The target was a PqiC family protein from Vibrio taketomensis.

Target sequence: MRYILMVCCLALVACSSQPTSNNQQYLLPDSEQAIVASSKAPLLVIDVELAQYLDVDGIVYRVSDSEVIEAKQNQWAMDLRRQLQNQIVAQLKAKQTQYWPVQLNNALKTQDSDSLVVNIERFNGSYTGDAQVSGEWMLISPEGKIHQVQTFNYAVPLDNEGYAALVKAMSEGLQMVTDEISASF

Starting binder sequence: SIEQVLKFFLDSLGLDEGDLSEEVISEAARIVAEASGEPPDREFSESEREALRDELRELLRSQ

The two are predicted to dock like this:
């Protein structure tokens, strides 16, 4: 009888001690720049590829030349690949007039359109004190001919501590990538 | 900075508060050594381990 009451009390305490979630979610900030692209310009199909270690829910941080860790309490609110694709489309619409950028989708007829493939190799915080944004982009004709290939490797200092500052710095690195792409058209 | 490296390390473990085990301290020491360009198997003295423990506790309180 006494032990049954003790077990019941312990069970009640356990039920009342739910862990609180200390989890923050992040989006890349939208560009506030006005669209300058023309919807009458040729389409450019945007296709973003992520290195496998970046295709995760948490913000990634590099702790050495060969080791990364994933945040458990600071995560992307939306799939990082999709966020990057949306942001590149929007930023190129604001930065150049040679193309009308569109996101890749299964219903899109792309045989008559150039493609921009952006391979993201780094999109992370780093022990070096910066956000790293690196990879390569390729401009490809509808026939599969590669017109341009360029590597990019940007390191953006954080203006403050914490994850919000890291996300802002990674976003600034992405703007440098789209600045370079748009300048190459 | 080393402080930022340690903040990310704690986040990767999902720690909010509580006692820091000797395993956690040893892993933090390895990460700090590697981020500082030192050998990752460098032995931290007991005073260095205690200082690291104190810094990790402070970082957990400031979250």

All structures and binding effects described here were computed, not measured.

Trial 1 made the change Gln4→Lys, which was predicted to render the binder less potent than the parent, the best design so far. Gln4, in the first helix, had only grazed the target's Leu158, Glu161 and Gly162. Lysine might have paired with that glutamate, but the variant could not be placed reliably, so the contacts left the loss unexplained. The parent was kept.

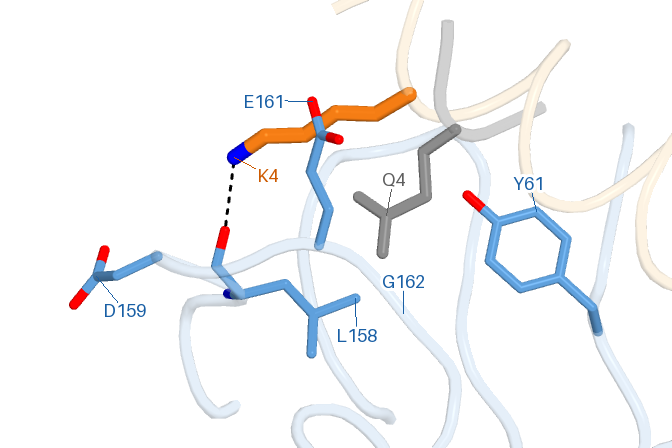
Gln4→Lys near the target's Leu158, Glu161 and Gly162, with the old side chain gray, the new one orange and target residues blue. These views use one predicted model apiece and draw its polar contacts as dashes; the text counts only contacts that most of the models share.

Once Lys7→Ala/Ile31→Glu/Glu34→Arg was introduced in trial 2, the binder was expected to bind more loosely. Lys7 had brushed the target's Glu161, while Ile31 and Glu34, in the second helix, had rested on the target's Val63 and Ser64. The variant's placement was uncertain. A charge against valine was one plausible cost, but no change was isolated, and all were dropped.

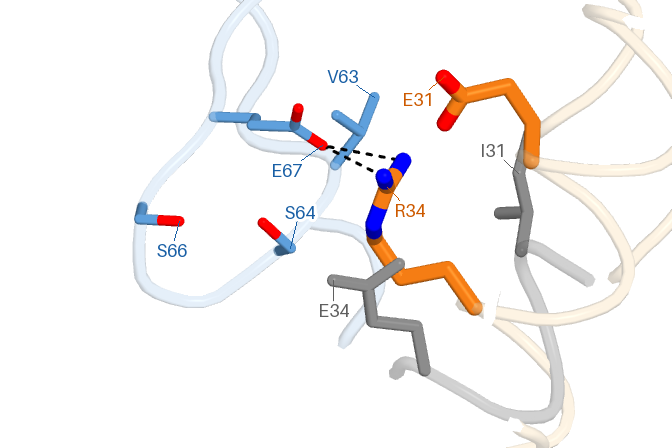
Ile31→Glu/Glu34→Arg beside the target's Val63, Ser64 and Glu67.

For trial 3, my reading of the prediction was that Val5→Leu/Phe8→Ile weakened binding. Both positions lay in the first helix, with Val5 against the target's Tyr61 and Tyr127, and Phe8 against its Tyr61, Tyr163 and Leu166. The replacements were still hydrophobic, so shape may have mattered, though no dependable complex emerged to show how. The parent stayed.

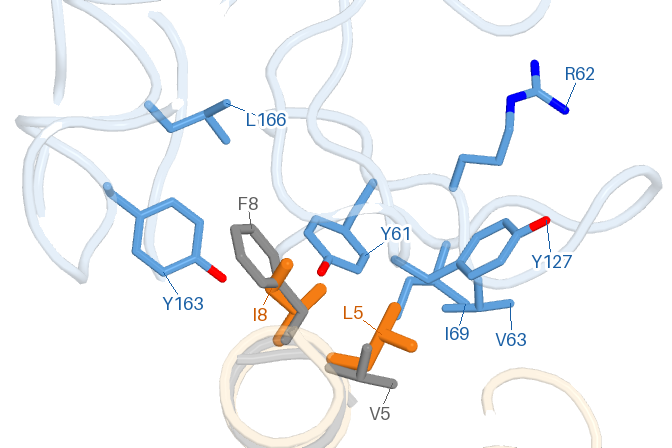
Val5→Leu/Phe8→Ile, laid onto the parent's pose, near the target's Tyr61, Tyr127, Tyr163 and Leu166.

Carrying Ser12→Val/Ala35→Val, the trial 4 design was predicted to be a weaker binder than the parent. Ser12 had touched the target's Ile69, and Ala35 had just reached its Tyr127. Valine is bulkier than either and less at home in a helix, but without a trustworthy pose neither change could be singled out. Both were discarded.

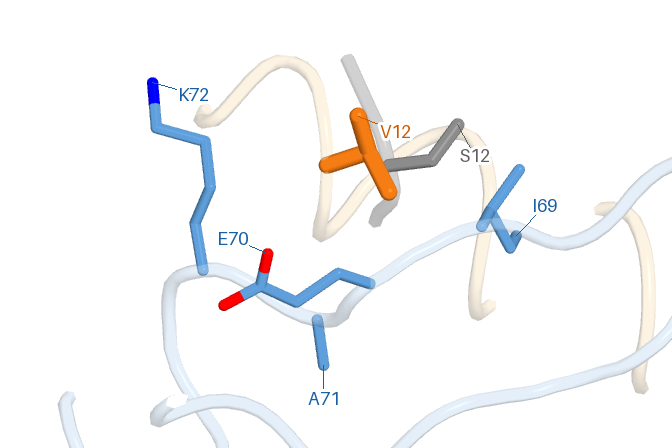
Ser12→Val beside the target's Ile69, Glu70 and Ala71.

In trial 5, the Ser47→Glu variant seemed, by computation, to bind about as strongly as the parent. Neither side chain at this third-helix position made lasting contact with the target, which probably explained the indifference. The change was not kept.

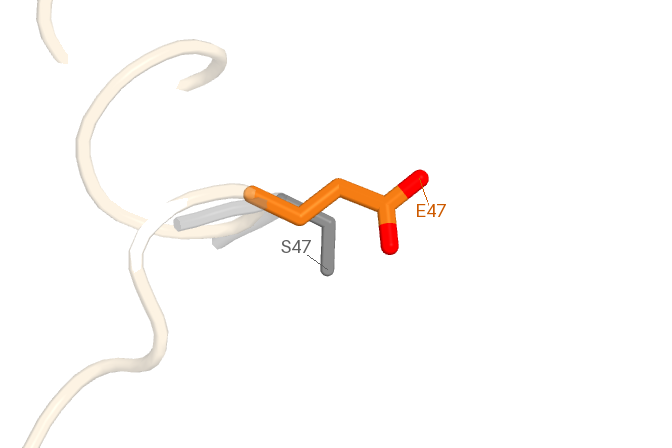
Ser47→Glu, with no target residue close enough to be drawn.

The takeaway for Gln4→His/Leu15→Ser, in trial 6, was that predicted binding held steady. The binder shifted, and His4 settled against the target's Tyr61 and Glu161, closer than glutamine had come. In the binder's loop, Ser15 skimmed the target's Ser21 and Gln73, much as leucine had skimmed Gln73. The closer fit brought no net gain, and the parent remained.

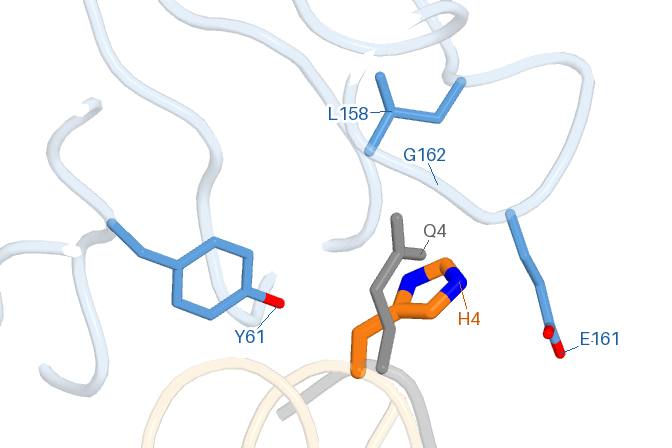
Gln4→His among the target's Tyr61, Leu158, Glu161 and Gly162.

Trial 7 introduced Gly14→Leu/Asp16→Asn, which was predicted to make the binder more potent. In the loop after the first helix, Gly14 had scarcely met the target's Lys72 and Gln73, whereas Leu14 lay against both. Asn16 gave up aspartate's faint touch on Gln73, and the binder's Gln4 closed on the target's Glu161. Leucine covering the nonpolar stems of those loop side chains was a plausible benefit, though it was not tested alone. This variant became the parent.

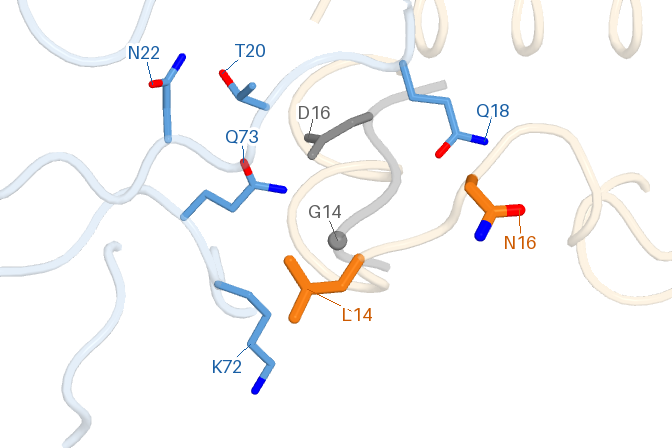
Gly14→Leu/Asp16→Asn by the target's Lys72 and Gln73.

With Ser12→Asn in place in trial 8, the modelled binder held the target more loosely. Asn12 kept the contact with the target's Ile69 and added a hydrogen bond to its Glu70 backbone. The binder's Phe8 gained the target's Ile59 and Ile69, and Gln4 traded Glu161 for Tyr61. However, the backbone hydrogen bond between the binder's Asp11 and the target's Lys72 disappeared. The larger residue may have disturbed its neighbor's fit, and serine was retained.

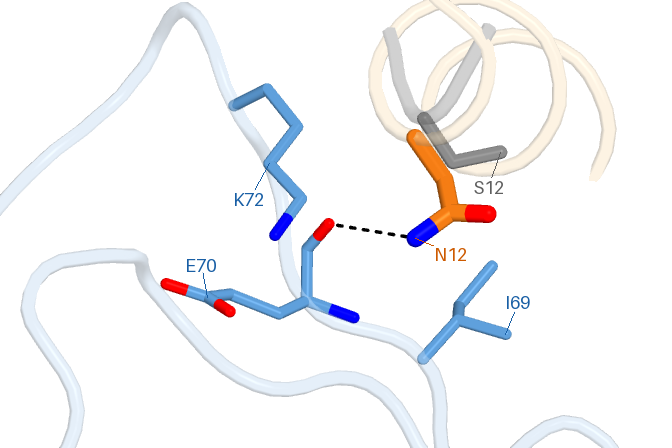
Ser12→Asn near the target's Ile69, Glu70 and Lys72, with the parent laid onto the new pose.

From the trial 9 prediction, I judged that Ser1→Thr/Val5→Ala/Ser62→Pro greatly weakened binding. Ser1 had hydrogen-bonded to the target's Glu161, Val5 had leaned on its Tyr61, and Ser62 had made no steady contact. No credible pose was found. Alanine could have left a gap by the tyrosine, and proline could have disrupted the end of the third helix, but the causes were inseparable. None was kept.

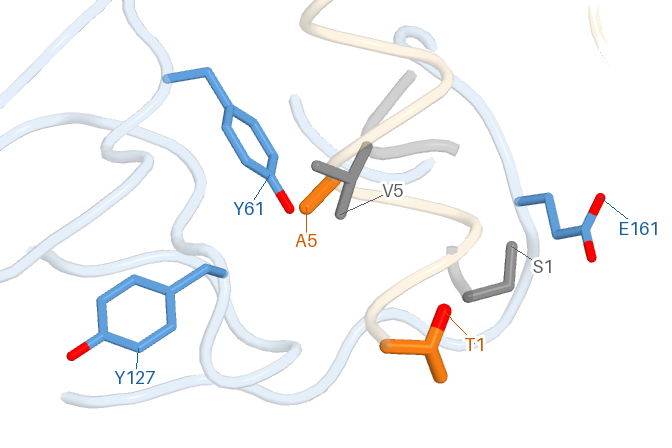
Ser1→Thr/Val5→Ala near the target's Tyr61, Tyr127 and Glu161.

With Ser12→Met, the trial 10 design was expected to be a far weaker binder than the parent. Methionine might have seemed a natural partner for the target's Ile69, yet the variant found no settled position. Together with the asparagine result, this suggested little room here for anything larger than serine, whether polar or oily. The parent stood.

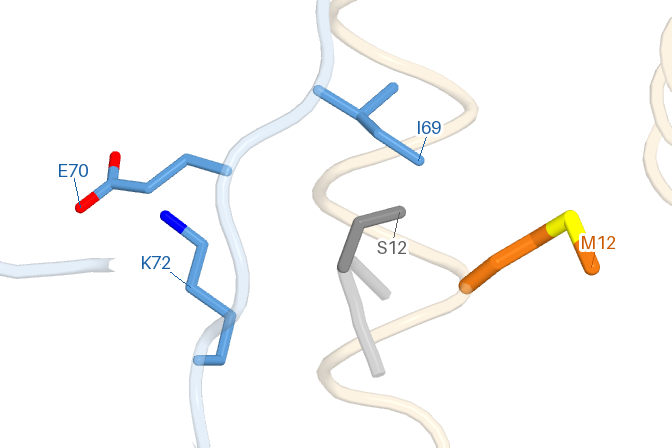
Ser12→Met, laid onto the parent's pose, near the target's Ile69, Glu70 and Lys72.

In trial 11, the Gln4→Met variant appeared in the model to bind more strongly than the parent. Gln4 had touched the target's Glu161 and hydrogen-bonded to its Gly162 backbone. Met4 gave up that bond but lay against Tyr61, Glu161 and Gly162. As the binder shifted, its Glu3 met the target's Glu161 and its Phe8 reached Ile59 and Ala71, while Asp11 lost its backbone-to-backbone bond with Lys72 and Ser12 left Ile69. A flexible nonpolar chain apparently suited this spot better than a polar or charged one. Met4 was carried forward.

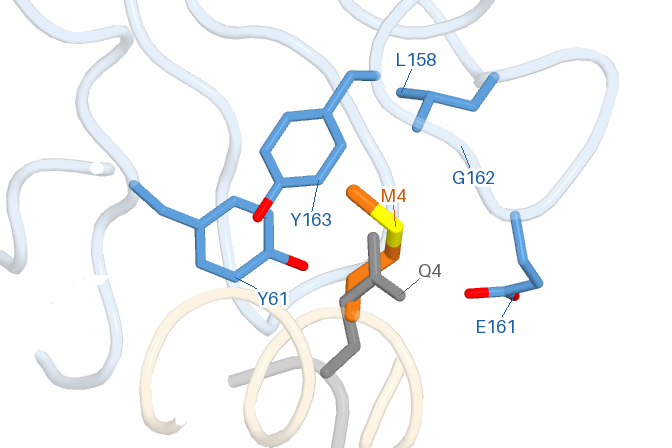
Gln4→Met among the target's Tyr61, Glu161, Gly162 and Tyr163.

For Phe8→His/Leu15→Gln in trial 12, the computed verdict was that binding deteriorated sharply. Phe8 had occupied a largely hydrophobic patch formed by the target's Ile59, Val60, Tyr61, Ala71, Tyr163 and Leu166, while Leu15 had no steady partner. The variant could not be docked with confidence. I suspected the polar imidazole in that patch, although it was not isolated. Both changes were dropped.

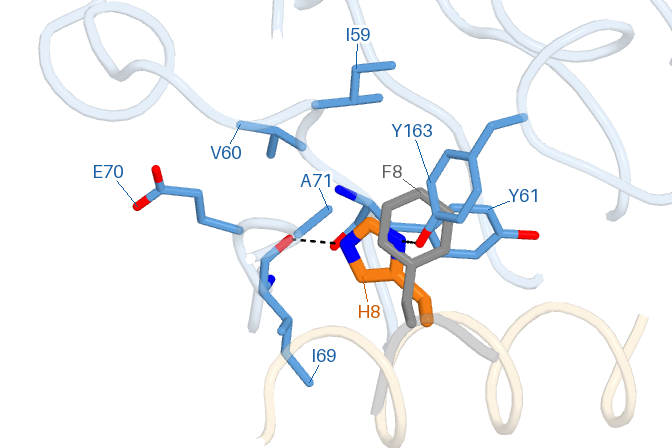
Phe8→His by the target's Ile59, Val60, Tyr61, Ala71 and Tyr163.

Trial 13 tested Ala35→Asn, which was predicted to render the binder much less potent. Both residues sat against the target's Tyr127, so the contacts did not explain the drop. Asparagine favors helices less than alanine does, and its amide may have been awkward beside the ring. Alanine stayed.

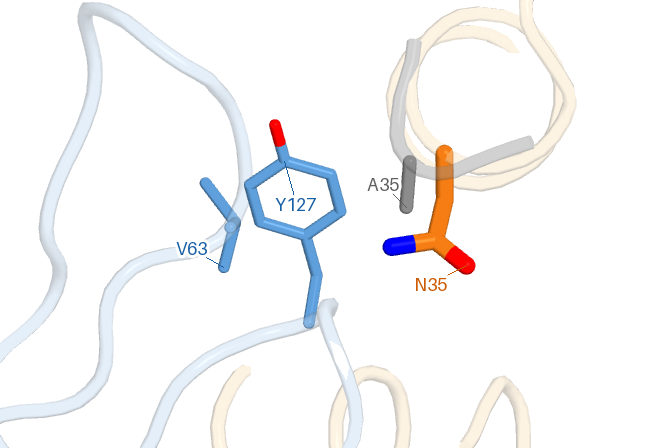
Ala35→Asn near the target's Val63 and Tyr127.

Once Asp11→Leu/Ile31→Phe was made in trial 14, the binder was expected to bind far more loosely. Asp11 had nestled against the target's Ala71, Gln73 and Tyr163, hydrogen-bonding to the backbone of Lys72 and Gln73 and to Asn74 and Tyr163. Ile31 had rested on the target's Val63. No reliable complex formed in the model. Leucine's side chain cannot hydrogen-bond, which was a likely cost, though phenylalanine's bulk could also have contributed. The parent was unchanged.

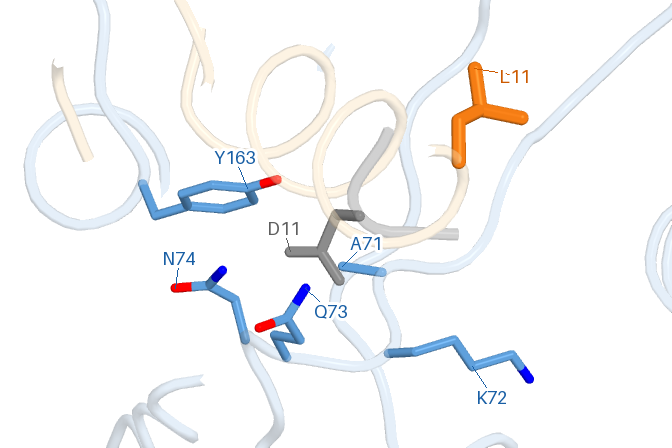
Asp11→Leu, laid onto the parent's pose, by the target's Lys72, Gln73, Asn74 and Tyr163.

My reading of trial 15 was that Glu34→Ile strengthened predicted binding. Glu34 had touched the target's Ser64 but sat near the like charge of its Glu67. Ile34 kept Ser64 and reached Tyr127, so it probably both relieved repulsion and added nonpolar contact. Elsewhere, the binder's Met4 exchanged the target's Glu161 for Tyr163 and Ser12 regained Ile69, while Ile31 and Ala35 slipped off Val63 and Tyr127. This became the parent.

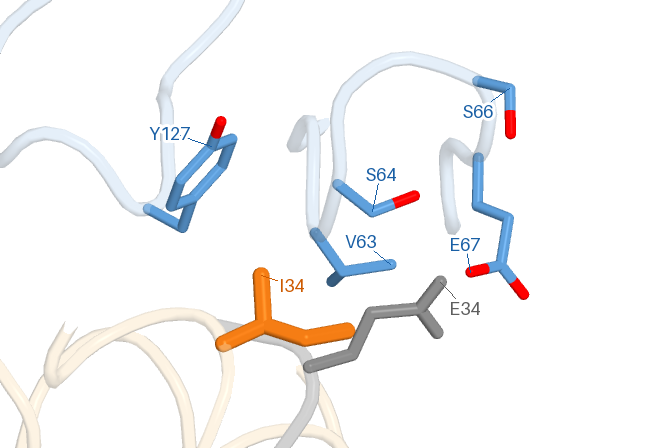
Glu34→Ile among the target's Ser64, Glu67 and Tyr127.

Carrying Glu3→Arg/Val5→Leu/Phe8→Ala, the trial 16 design was predicted to be a stronger binder than the parent. Arg3 turned a like-charge encounter with the target's Glu161 into a salt bridge. Leu5 kept the target's Tyr61 and Tyr127 and added Val63, while Ala8 retained only Tyr61 from phenylalanine's broad patch. The binder's Met4 gained the target's Leu158, and Ile31 and Ala35 recovered their partners, although hydrogen bonds from Ser1 to Glu161 and from Asp11 to Tyr163 were lost. The large ring was evidently dispensable in this combination, but no single change could be credited. All three were kept.

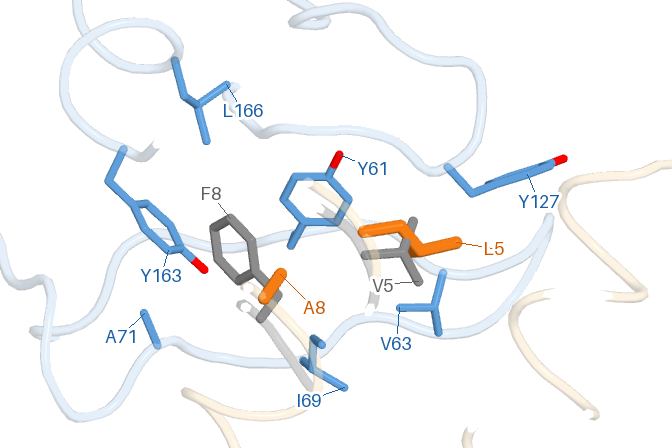
Val5→Leu/Phe8→Ala near the target's Tyr61, Val63, Tyr127 and Tyr163.

In trial 17, the Met4→Gln/Asp11→Pro/Ile34→Leu variant seemed, as modelled, to bind far less strongly than the parent. It replaced the methionine lying against the target's Tyr61, Leu158, Gly162 and Tyr163, the aspartate bonded to its Lys72, Gln73 and Asn74, and the isoleucine on its Ser64 and Tyr127. Its placement was unresolved. Proline could have both bent the helix and erased those bonds, though the other changes shared suspicion. None was adopted.

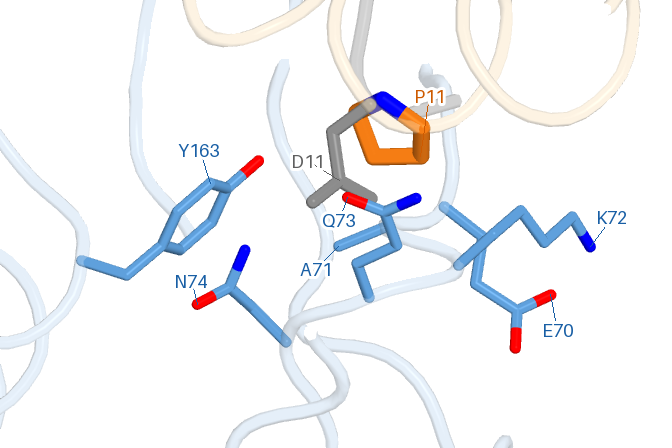
Asp11→Pro, laid onto the parent's pose, by the target's Ala71, Lys72, Gln73 and Asn74.

The best design was that of trial 16, carrying Glu3→Arg/Gln4→Met/Val5→Leu/Phe8→Ala/Gly14→Leu/Asp16→Asn/Glu34→Ile. It was predicted to bind far better than the start, with a confidently modelled interface.

Final binder sequence: SIRMLLKAFLDSLLLNEGDLSEEVISEAARIVAIASGEPPDREFSESEREALRDELRELLRSQ

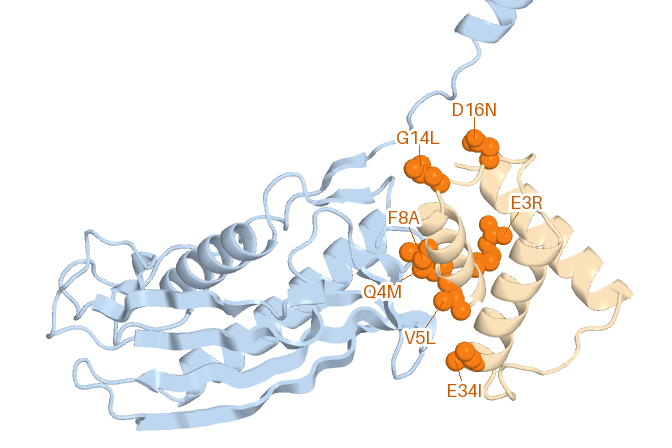
The final complex, with the target pale blue, the binder pale orange and side chains that differ from the start as orange spheres.

The predictions favored nonpolar side chains over the target's Tyr61, Val63 and Tyr127, supplied by the binder's Met4, Leu5, Ala8, Ile31, Ile34 and Ala35. Of these, Met4 and Ile34 each helped as a lone change. The favored designs also kept Asp11 for hydrogen bonds to the target's Lys72, Gln73 and Asn74, with Leu14 alongside and a small Ser12 against the target's Ile69. Opposite the target's acidic Glu161 and Glu67, the best design placed Arg3 and Arg30 in salt bridges.

The predictions argued against acidic residues facing those glutamates, lysine at binder position 4, larger side chains at 12 and asparagine at 35. Replacing Asp11 or Ile31, or putting histidine or isoleucine at 8, also fared poorly, though only in combination with other changes.